# A nanobody against a winged helix-turn-helix regulator

The target is a winged helix-turn-helix transcriptional regulator from Candidatus Naiadarchaeales, or possibly one domain of it. The binding site lies mainly on its strands and adjoining loops. The binder is a 125-residue nanobody, numbered sequentially rather than by an antibody scheme.

Target sequence: MKYKLAEKLGKREKNIIKFLKENSGSCSLTSIRKYSGIPNTTLHRIIRKLERMNMILTIKVKKIRVIILAK

Starting nanobody: QVQLVESGGGVVQPGRSLRLSCAASGSSYRIVYMGWYRQAPGKQRELVASIDLEDGSTNYADSVKGRFTISRDNSKNTMYLQMNSLKPEDTAVYYCYAVAQYRNSRGRIAFSLYWGQGTQVTVSS

Predicted complex (target, then binder):
């Protein structure tokens, strides 16, 4: 049996995924924050949610945090 | 295009060790991160270990710290996961991943994520 997905994407999360797709699948966290206007604390919570859902991966290149689509 | 091939999985008894390998081939893209995720039946995929290929720094999930060690060879074409003191809860399909840096069509630095097909690790008595 398949699990029913308990977590859904909200509007903010869908917009972040769309933005990543429009930017070749990756963006700095700073670029996402500027695009979305989401406060830093809330954005970090959303990023952790998307990571739990296996939709993105976060890496650190030098001093810059980069968000990458998992697909 | 980067292709990743995992090997080294198998069936072992609790307390034993396995060494997973992930061989990267293909494109001349610069690989900047590699690591391992695992997924047990009915569970979400979880990060196990990662290595920054520029500075060598590593990161581990709390559940594997002190038991698993990620490393790479000098050629940087192959990454390893040494898994010691294996437990039944380590049973999962282990997926190698790599992050490649490239210059996109607009001339900007971008990153792509590549996955291997997975190798089964089963720990049972």
């Amino acid at each position: 049996m398949k699990y029913k997905l308990a977590e859904k994407l909200g509007k903010r999360e869908k917009n972040i995924i769309k933005f990543l797709k429009e930017n070749s699948g990756s963006c700095s966290l700073t670029s996402i924050r500027k695009y979305s206007g989401i406060p830093n604390t809330t954005l970090h919570r959303i990023i952790r949610k998307l990571e739990r859902m296996n939709m993105i991966l976060t890496i650190k290149v030098k001093k810059i945090r980069v968000i990458i689509l998992a697909k | 295009q980067v292709q990743l091939v995992e090997s080294g999985g198998g069936v072992v008894q609790p307390g034993r060790s396995l060494r997973l390998s992930c061989a990267a081939s293909g494109s001349s893209y610069r690989i900047v991160y590699m690591g391992w995720y695992r997924q047990a039946p009915g569970k979400q995929r979880e990060l196990v270990a990662s290595i920054d290929l520029e500075d060598g720094s590593t990161n581990y999930a709390d559940s594997v710290k002190g038991r698993f060690t990620i490393s790479r060879d000098n050629s940087k074409n192959t990454m390893y996961l040494q898994m010691n003191s294996l437990k039944p809860e380590d049973t999962a399909v282990y997926y190698c991943y790599a992050v490649a840096q490239y210059r996109n069509s607009r001339g900007r630095i971008a990153f792509s994520l590549y996955w291997g097909q997975g190798t089964q690790v089963t720990v049972s008595s």

All structures and effects described here come from computational prediction, not measurement. Each candidate is built on, and compared with, the best design so far, called the current lead.

## CDR3 and the hydrophobic strands

Y97L/V99E likely makes the nanobody a far looser binder than the current lead, here the starting design. Binder Tyr97 rests on target Leu57, and binder Val99 on target Ile59 and Ile68. The candidate has no reliable pose, plausibly because it shrinks one contact and pushes a charge against hydrocarbon at the other.

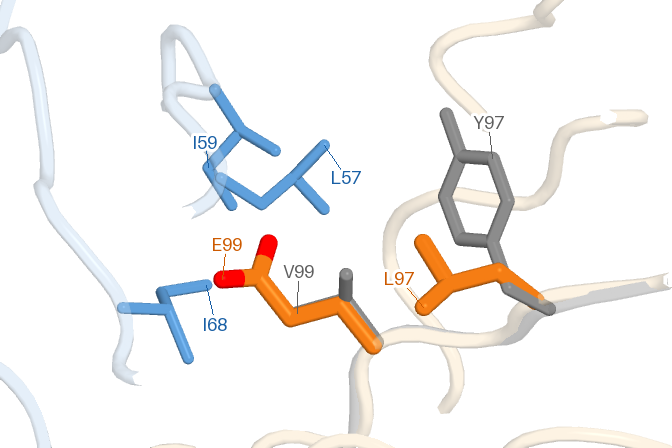
Y97L/V99E overlaid on the earlier pose near target Leu57, Ile59 and Ile68, with old side chains gray, new ones orange and target residues blue. Throughout, dashed lines are the polar contacts of just the one model drawn; the discussion ignores those that don't recur across predictions.

The complex bearing V99A/L113I is likely looser than that of the current lead, and its geometry is uncertain. Alanine may cover the two target isoleucines poorly, while a β-branched isoleucine may not fit where binder Leu113 meets target Leu57 and Ala70.

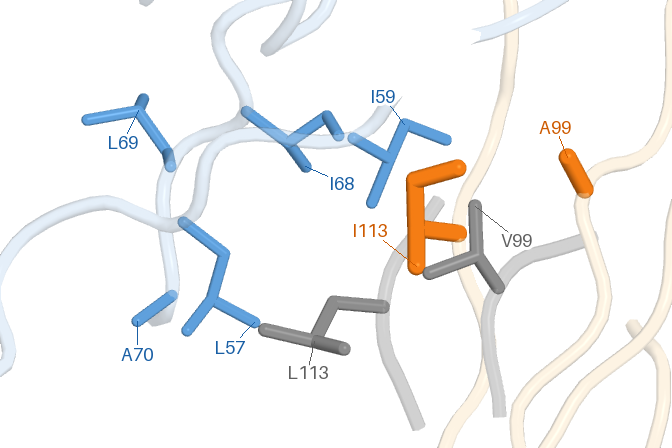
V99A/L113I near target Leu57, Ile59, Ile68, Leu69 and Ala70.

In the model, the Y102F/L113Q mutant looks like an improvement, and it becomes the current lead. Binder Phe102 gives up tyrosine's hydrogen bond to the target Ser24 backbone. Binder Gln113 lies against target Ile68 and Lys71 and bonds to the Leu69 backbone, as an amide can and leucine cannot. The pose shifts, bringing binder Val32 onto target Val61 and binder Asp52 to the target Lys62 backbone, while binder Tyr33 and Phe111 lose some contacts. Neither edit can be credited alone.

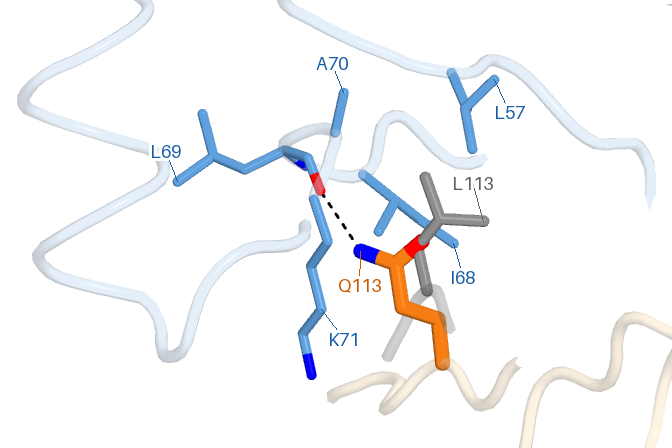
L113Q near target Leu57, Ile68, Leu69, Ala70 and Lys71.

## The Lys62 edge and the Ser24 loop

For D52F/D55N, the binding outlook is likely strongly negative. In a shifted pose, binder Phe52 leans on target Lys60 and Val61 but cannot make aspartate's hydrogen bond, and binder Asn55 loses a faint contact with target Lys62. Removing two negative charges beside these lysines may be costly.

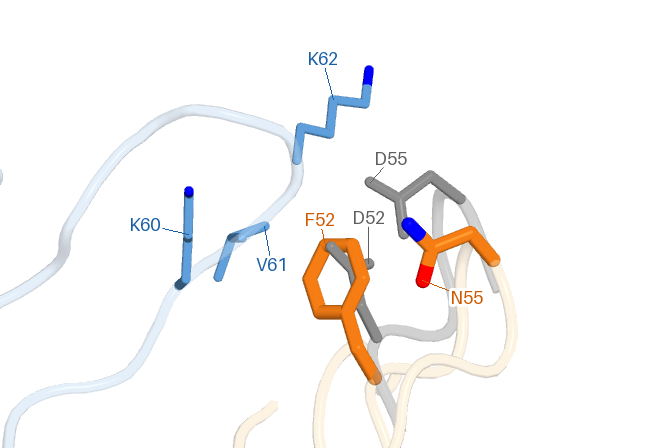
D52F/D55N near target Lys60, Val61 and Lys62.

Predicted engagement of the target by the E54D/N104D/F111Y/Q113L variant is about unchanged, so the current lead stays. Binder Asp104 bonds to target Ser24, and binder Tyr111 adds packing on target Val61 and Ile68. However, the pose moves, binder positions 52 and 54 leave target Lys62, and binder Leu113 trades its backbone bond for packing on target Leu57 and Ala70. Gains and losses may cancel.

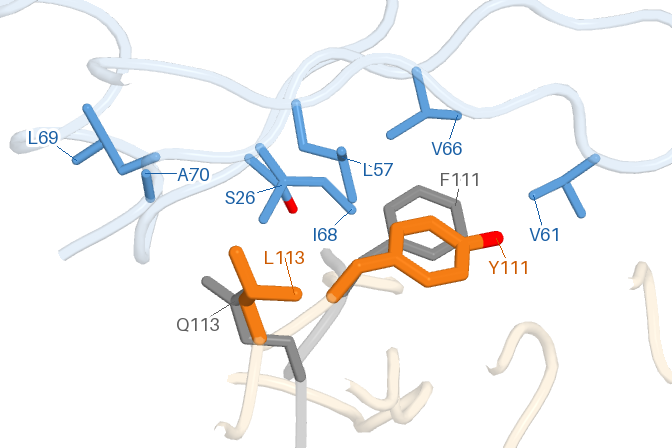
F111Y/Q113L near target Ser26, Leu57, Val61, Val66 and Ile68 to Ala70.

D52P/Y97R/F102L/N104Q likely makes a much looser binder than the current lead, and no dependable pose emerges. Proline removes the side chain that bonds to target Lys62, and arginine puts a charge by target Leu57. Either could outweigh the two edits near target Ser24, where contact was already light.

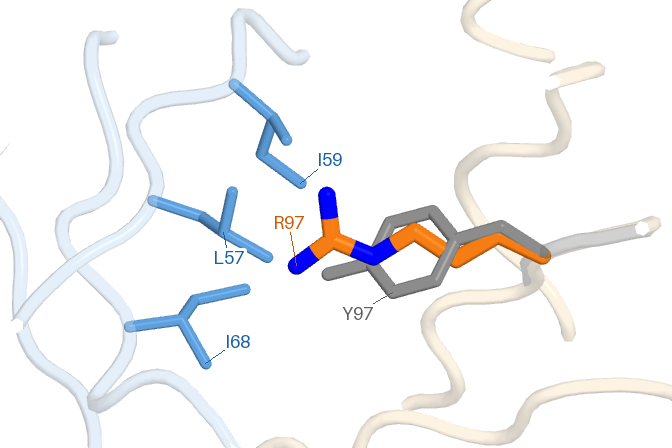
Y97R overlaid on the earlier pose near target Leu57, Ile59 and Ile68.

With E54Q/R108F, the complex is likely looser than with the current lead. Binder Gln54 still lies against target Lys62 but lacks glutamate's complementary charge. Binder Phe108 loses arginine's glancing contact with target Asn23. New packing of binder Trp115 on target Leu57 apparently does not compensate.

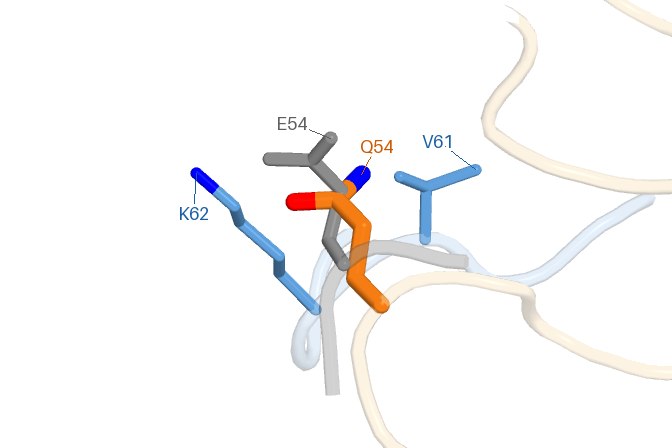
E54Q near target Val61 and Lys62.

## Ile59 and its neighbors

The V99F/F111Y mutant looks like a large step backward in prediction, with no trustworthy pose. Binder Tyr111 appeared earlier without overall loss, so suspicion falls on binder Phe99, whose ring may be too large for the space at target Ile59 and Ile68.

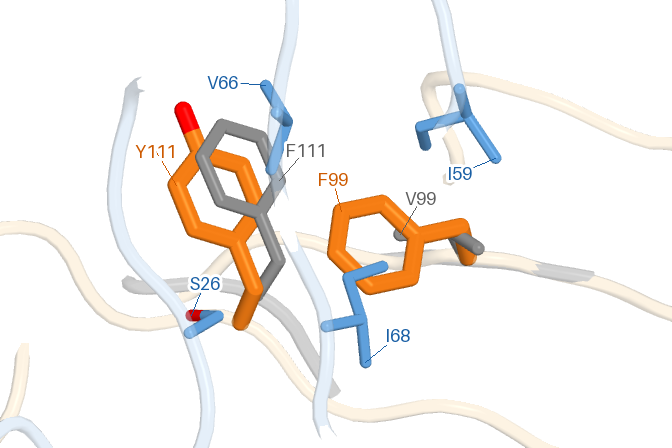
V99F/F111Y overlaid on the earlier pose near target Ser26, Ile59, Val66 and Ile68.

The binding outlook for Y33N/M34R/Q101E/Q113L is likely neutral, and the edits are not kept. Binder Asn33 stays on target Ile59 and bonds to the Lys60 backbone, binder Glu101 forms a salt bridge with target Lys62, and binder Arg34 makes no stable contact. These gains may be offset as binder Leu113 forfeits glutamine's backbone bond and binder Tyr97 leaves target Leu57.

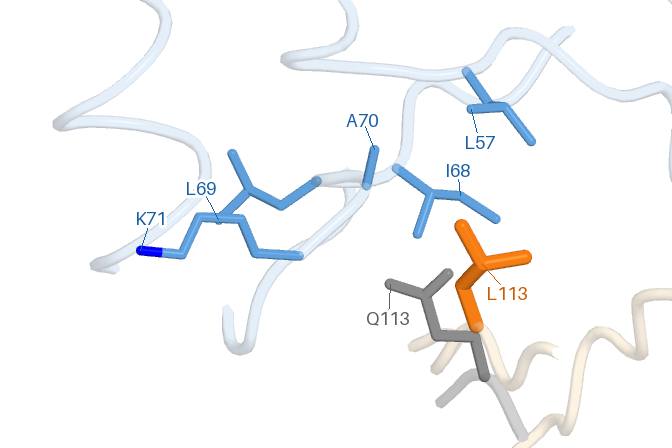
Q113L near target Leu57, Ile68, Leu69, Ala70 and Lys71.

Modelled engagement by the Y33T/R108K variant wanes. Binder Thr33 still touches target Ile59, and binder Lys108 loses only a marginal contact with target Asn23. The shifted pose even adds contacts for binder Phe111 and Gln113, so the interface offers no clear explanation.

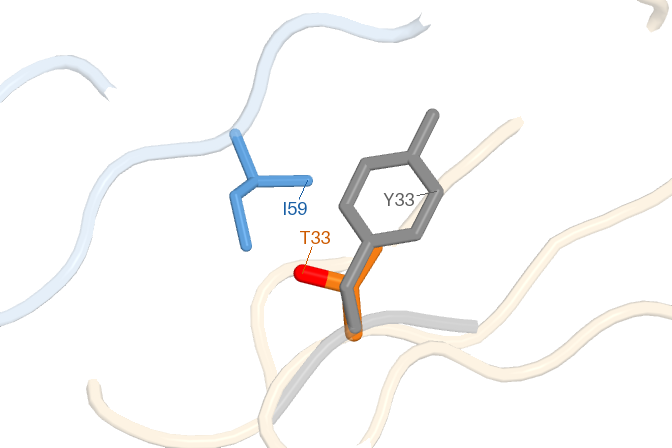
Y33T near target Ile59, with the old binder overlaid on the new pose.

D52Y/R108E likely loosens binding relative to the current lead. Binder Tyr52 packs on target Lys60 and bonds to its backbone instead of that of Lys62, while binder Glu108 has no lasting contact. Lost charge at position 52 may matter, although every replacement of binder Arg108 has also accompanied a decline.

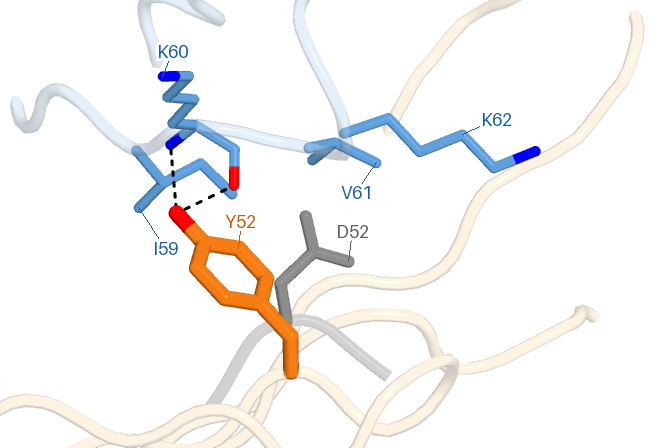
D52Y near target Ile59, Lys60, Val61 and Lys62.

The complex bearing Y33F/V99N/N104D/F111H is likely far looser than that of the current lead and cannot be placed with confidence. Binder Asn99 and His111 bring polar groups to positions that covered target Ile59, Ile68 and Val66, a plausible cause, though four simultaneous edits prevent firm attribution.

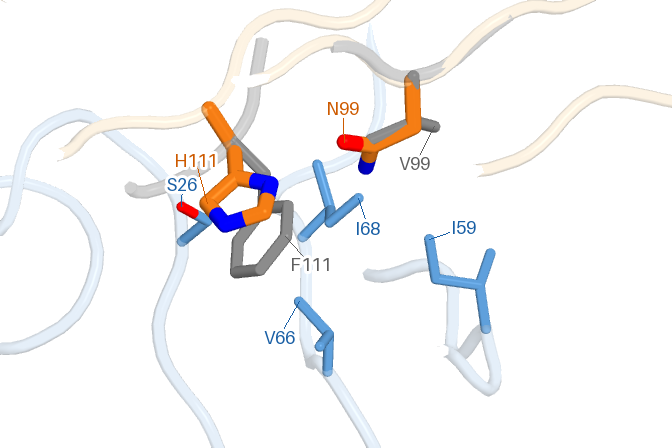
V99N/F111H overlaid on the earlier pose near target Ser26, Ile59, Val66 and Ile68.

As modelled, the V32W/Y33V/N104W/R106T mutant looks like a major setback, and its pose is unresolved. Tryptophan may crowd target Val61 at binder position 32, or the Ser24 loop at position 104, while binder Val33 offers target Ile59 less surface than tyrosine did.

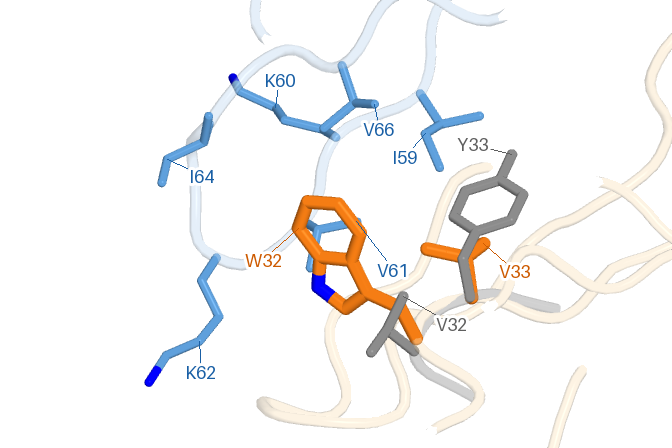
V32W/Y33V overlaid on the earlier pose near target Ile59 to Lys62, Ile64 and Val66.

## Ser26 and the Lys60 backbone

For F111Y/S112A, the binding outlook is likely positive, and this candidate becomes the current lead. Like phenylalanine, binder Tyr111 bonds through its backbone to target Ser26 and packs on Ser26 and Val66. Binder position 112 makes no persistent contact before or after. These unchanged contacts do not explain the gain.

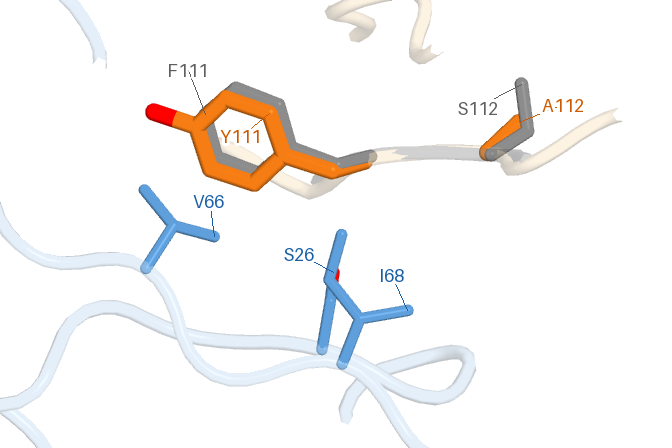
F111Y/S112A near target Ser26, Val66 and Ile68.

Predicted engagement by the Y33R/Y114F variant falls sharply, leaving no credible pose. Binder Tyr114 had no regular target contact, so replacing the binder ring on target Ile59 with a charged side chain is the more obvious suspect.

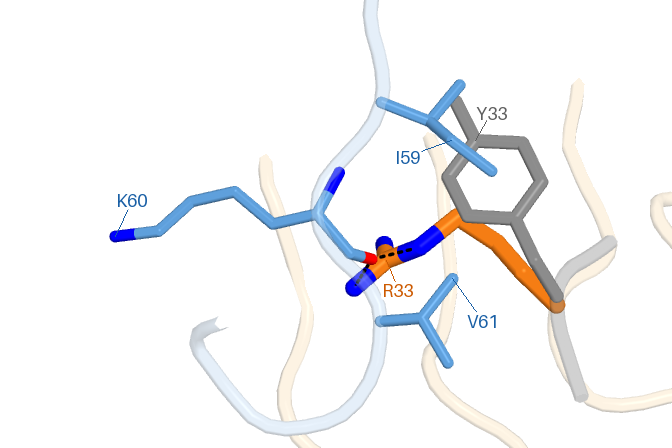
Y33R near target Ile59, Lys60 and Val61.

V32I/Y33R/N104D/Y114F likely makes a tighter binder than the current lead, and replaces it. Binder Arg33 bonds to the target Lys60 backbone, and binder Asp104 bonds to and packs on target Ser24, whereas asparagine bonded to Asn23. Binder Ile32 and Phe114 only graze target Val61 and Lys71, respectively. The pose shifts, releasing CDR2 from target Lys62 and bringing binder Gln44 onto target Arg52 and binder Arg45 onto target Asn54. Since Y33R/Y114F alone fared badly, the reversal depends on V32I, N104D or both, and arginine is not inherently unsuitable.

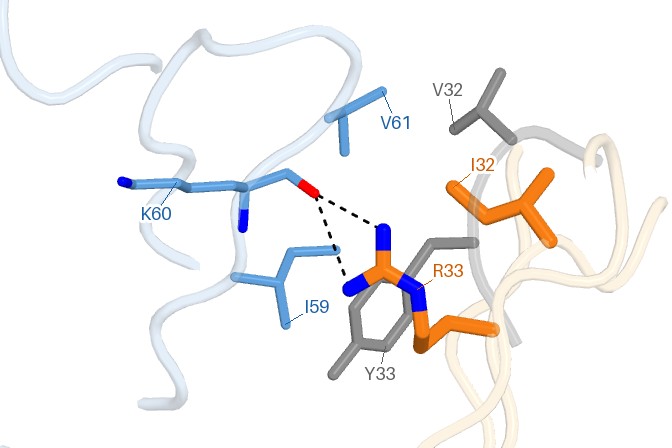
V32I/Y33R near target Ile59, Lys60 and Val61.

With R33S/F114Q, the complex is likely much looser than with the current lead. Binder Ser33 loses the bond to target Lys60, probably for lack of reach, and binder Gln114 no longer meets target Lys71. Neighboring binder Gln113 also loses contacts with target Ile68 and Leu69, suggesting a disturbance at both ends of the strand surface.

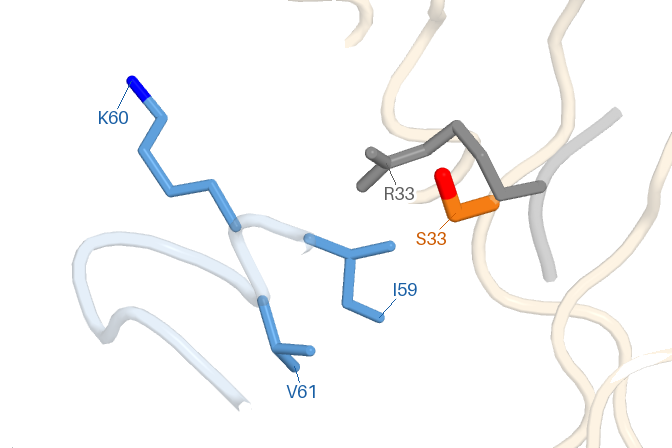
R33S near target Ile59, Lys60 and Val61.

## The interface as a whole

The best design carries V32I/Y33R/Y102F/N104D/F111Y/S112A/L113Q/Y114F. It is predicted to bind far better than the starting nanobody, with a confidently modelled interface.

Final nanobody: QVQLVESGGGVVQPGRSLRLSCAASGSSYRIIRMGWYRQAPGKQRELVASIDLEDGSTNYADSVKGRFTISRDNSKNTMYLQMNSLKPEDTAVYYCYAVAQFRDSRGRIAYAQFWGQGTQVTVSS

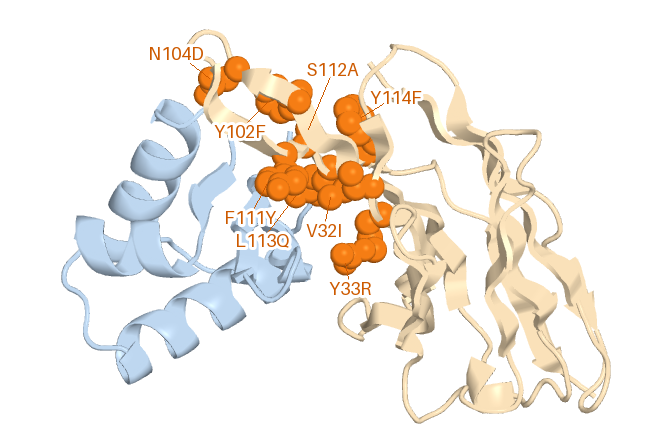
The final complex, with the target pale blue, the binder pale orange and side chains that differ from the start as orange spheres.

The predictions favor a hydrophobic center. Binder Tyr37, Tyr97 and Trp115 cover target Leu57, and a compact valine at binder position 99 fits Ile59 and Ile68. An aromatic residue at binder position 111, finally tyrosine, covers target Val61, Val66 and Ile68 while its backbone bonds to Ser26.

Around this center, the favored side chains make hydrogen bonds: binder Gln113 to the target Ile68 and Leu69 backbone, binder Asp104 to target Ser24 with binder Phe102 packed alongside, binder Arg45 to target Asn54 and, in the right context, binder Arg33 to the target Lys60 backbone.

The predictions argue against smaller, bulkier or polar residues at binder position 99, replacing binder Tyr97 or Arg108, rings at position 52, and serine, threonine or valine at position 33. Because every edit was tested alongside others, these preferences remain inferences about combinations.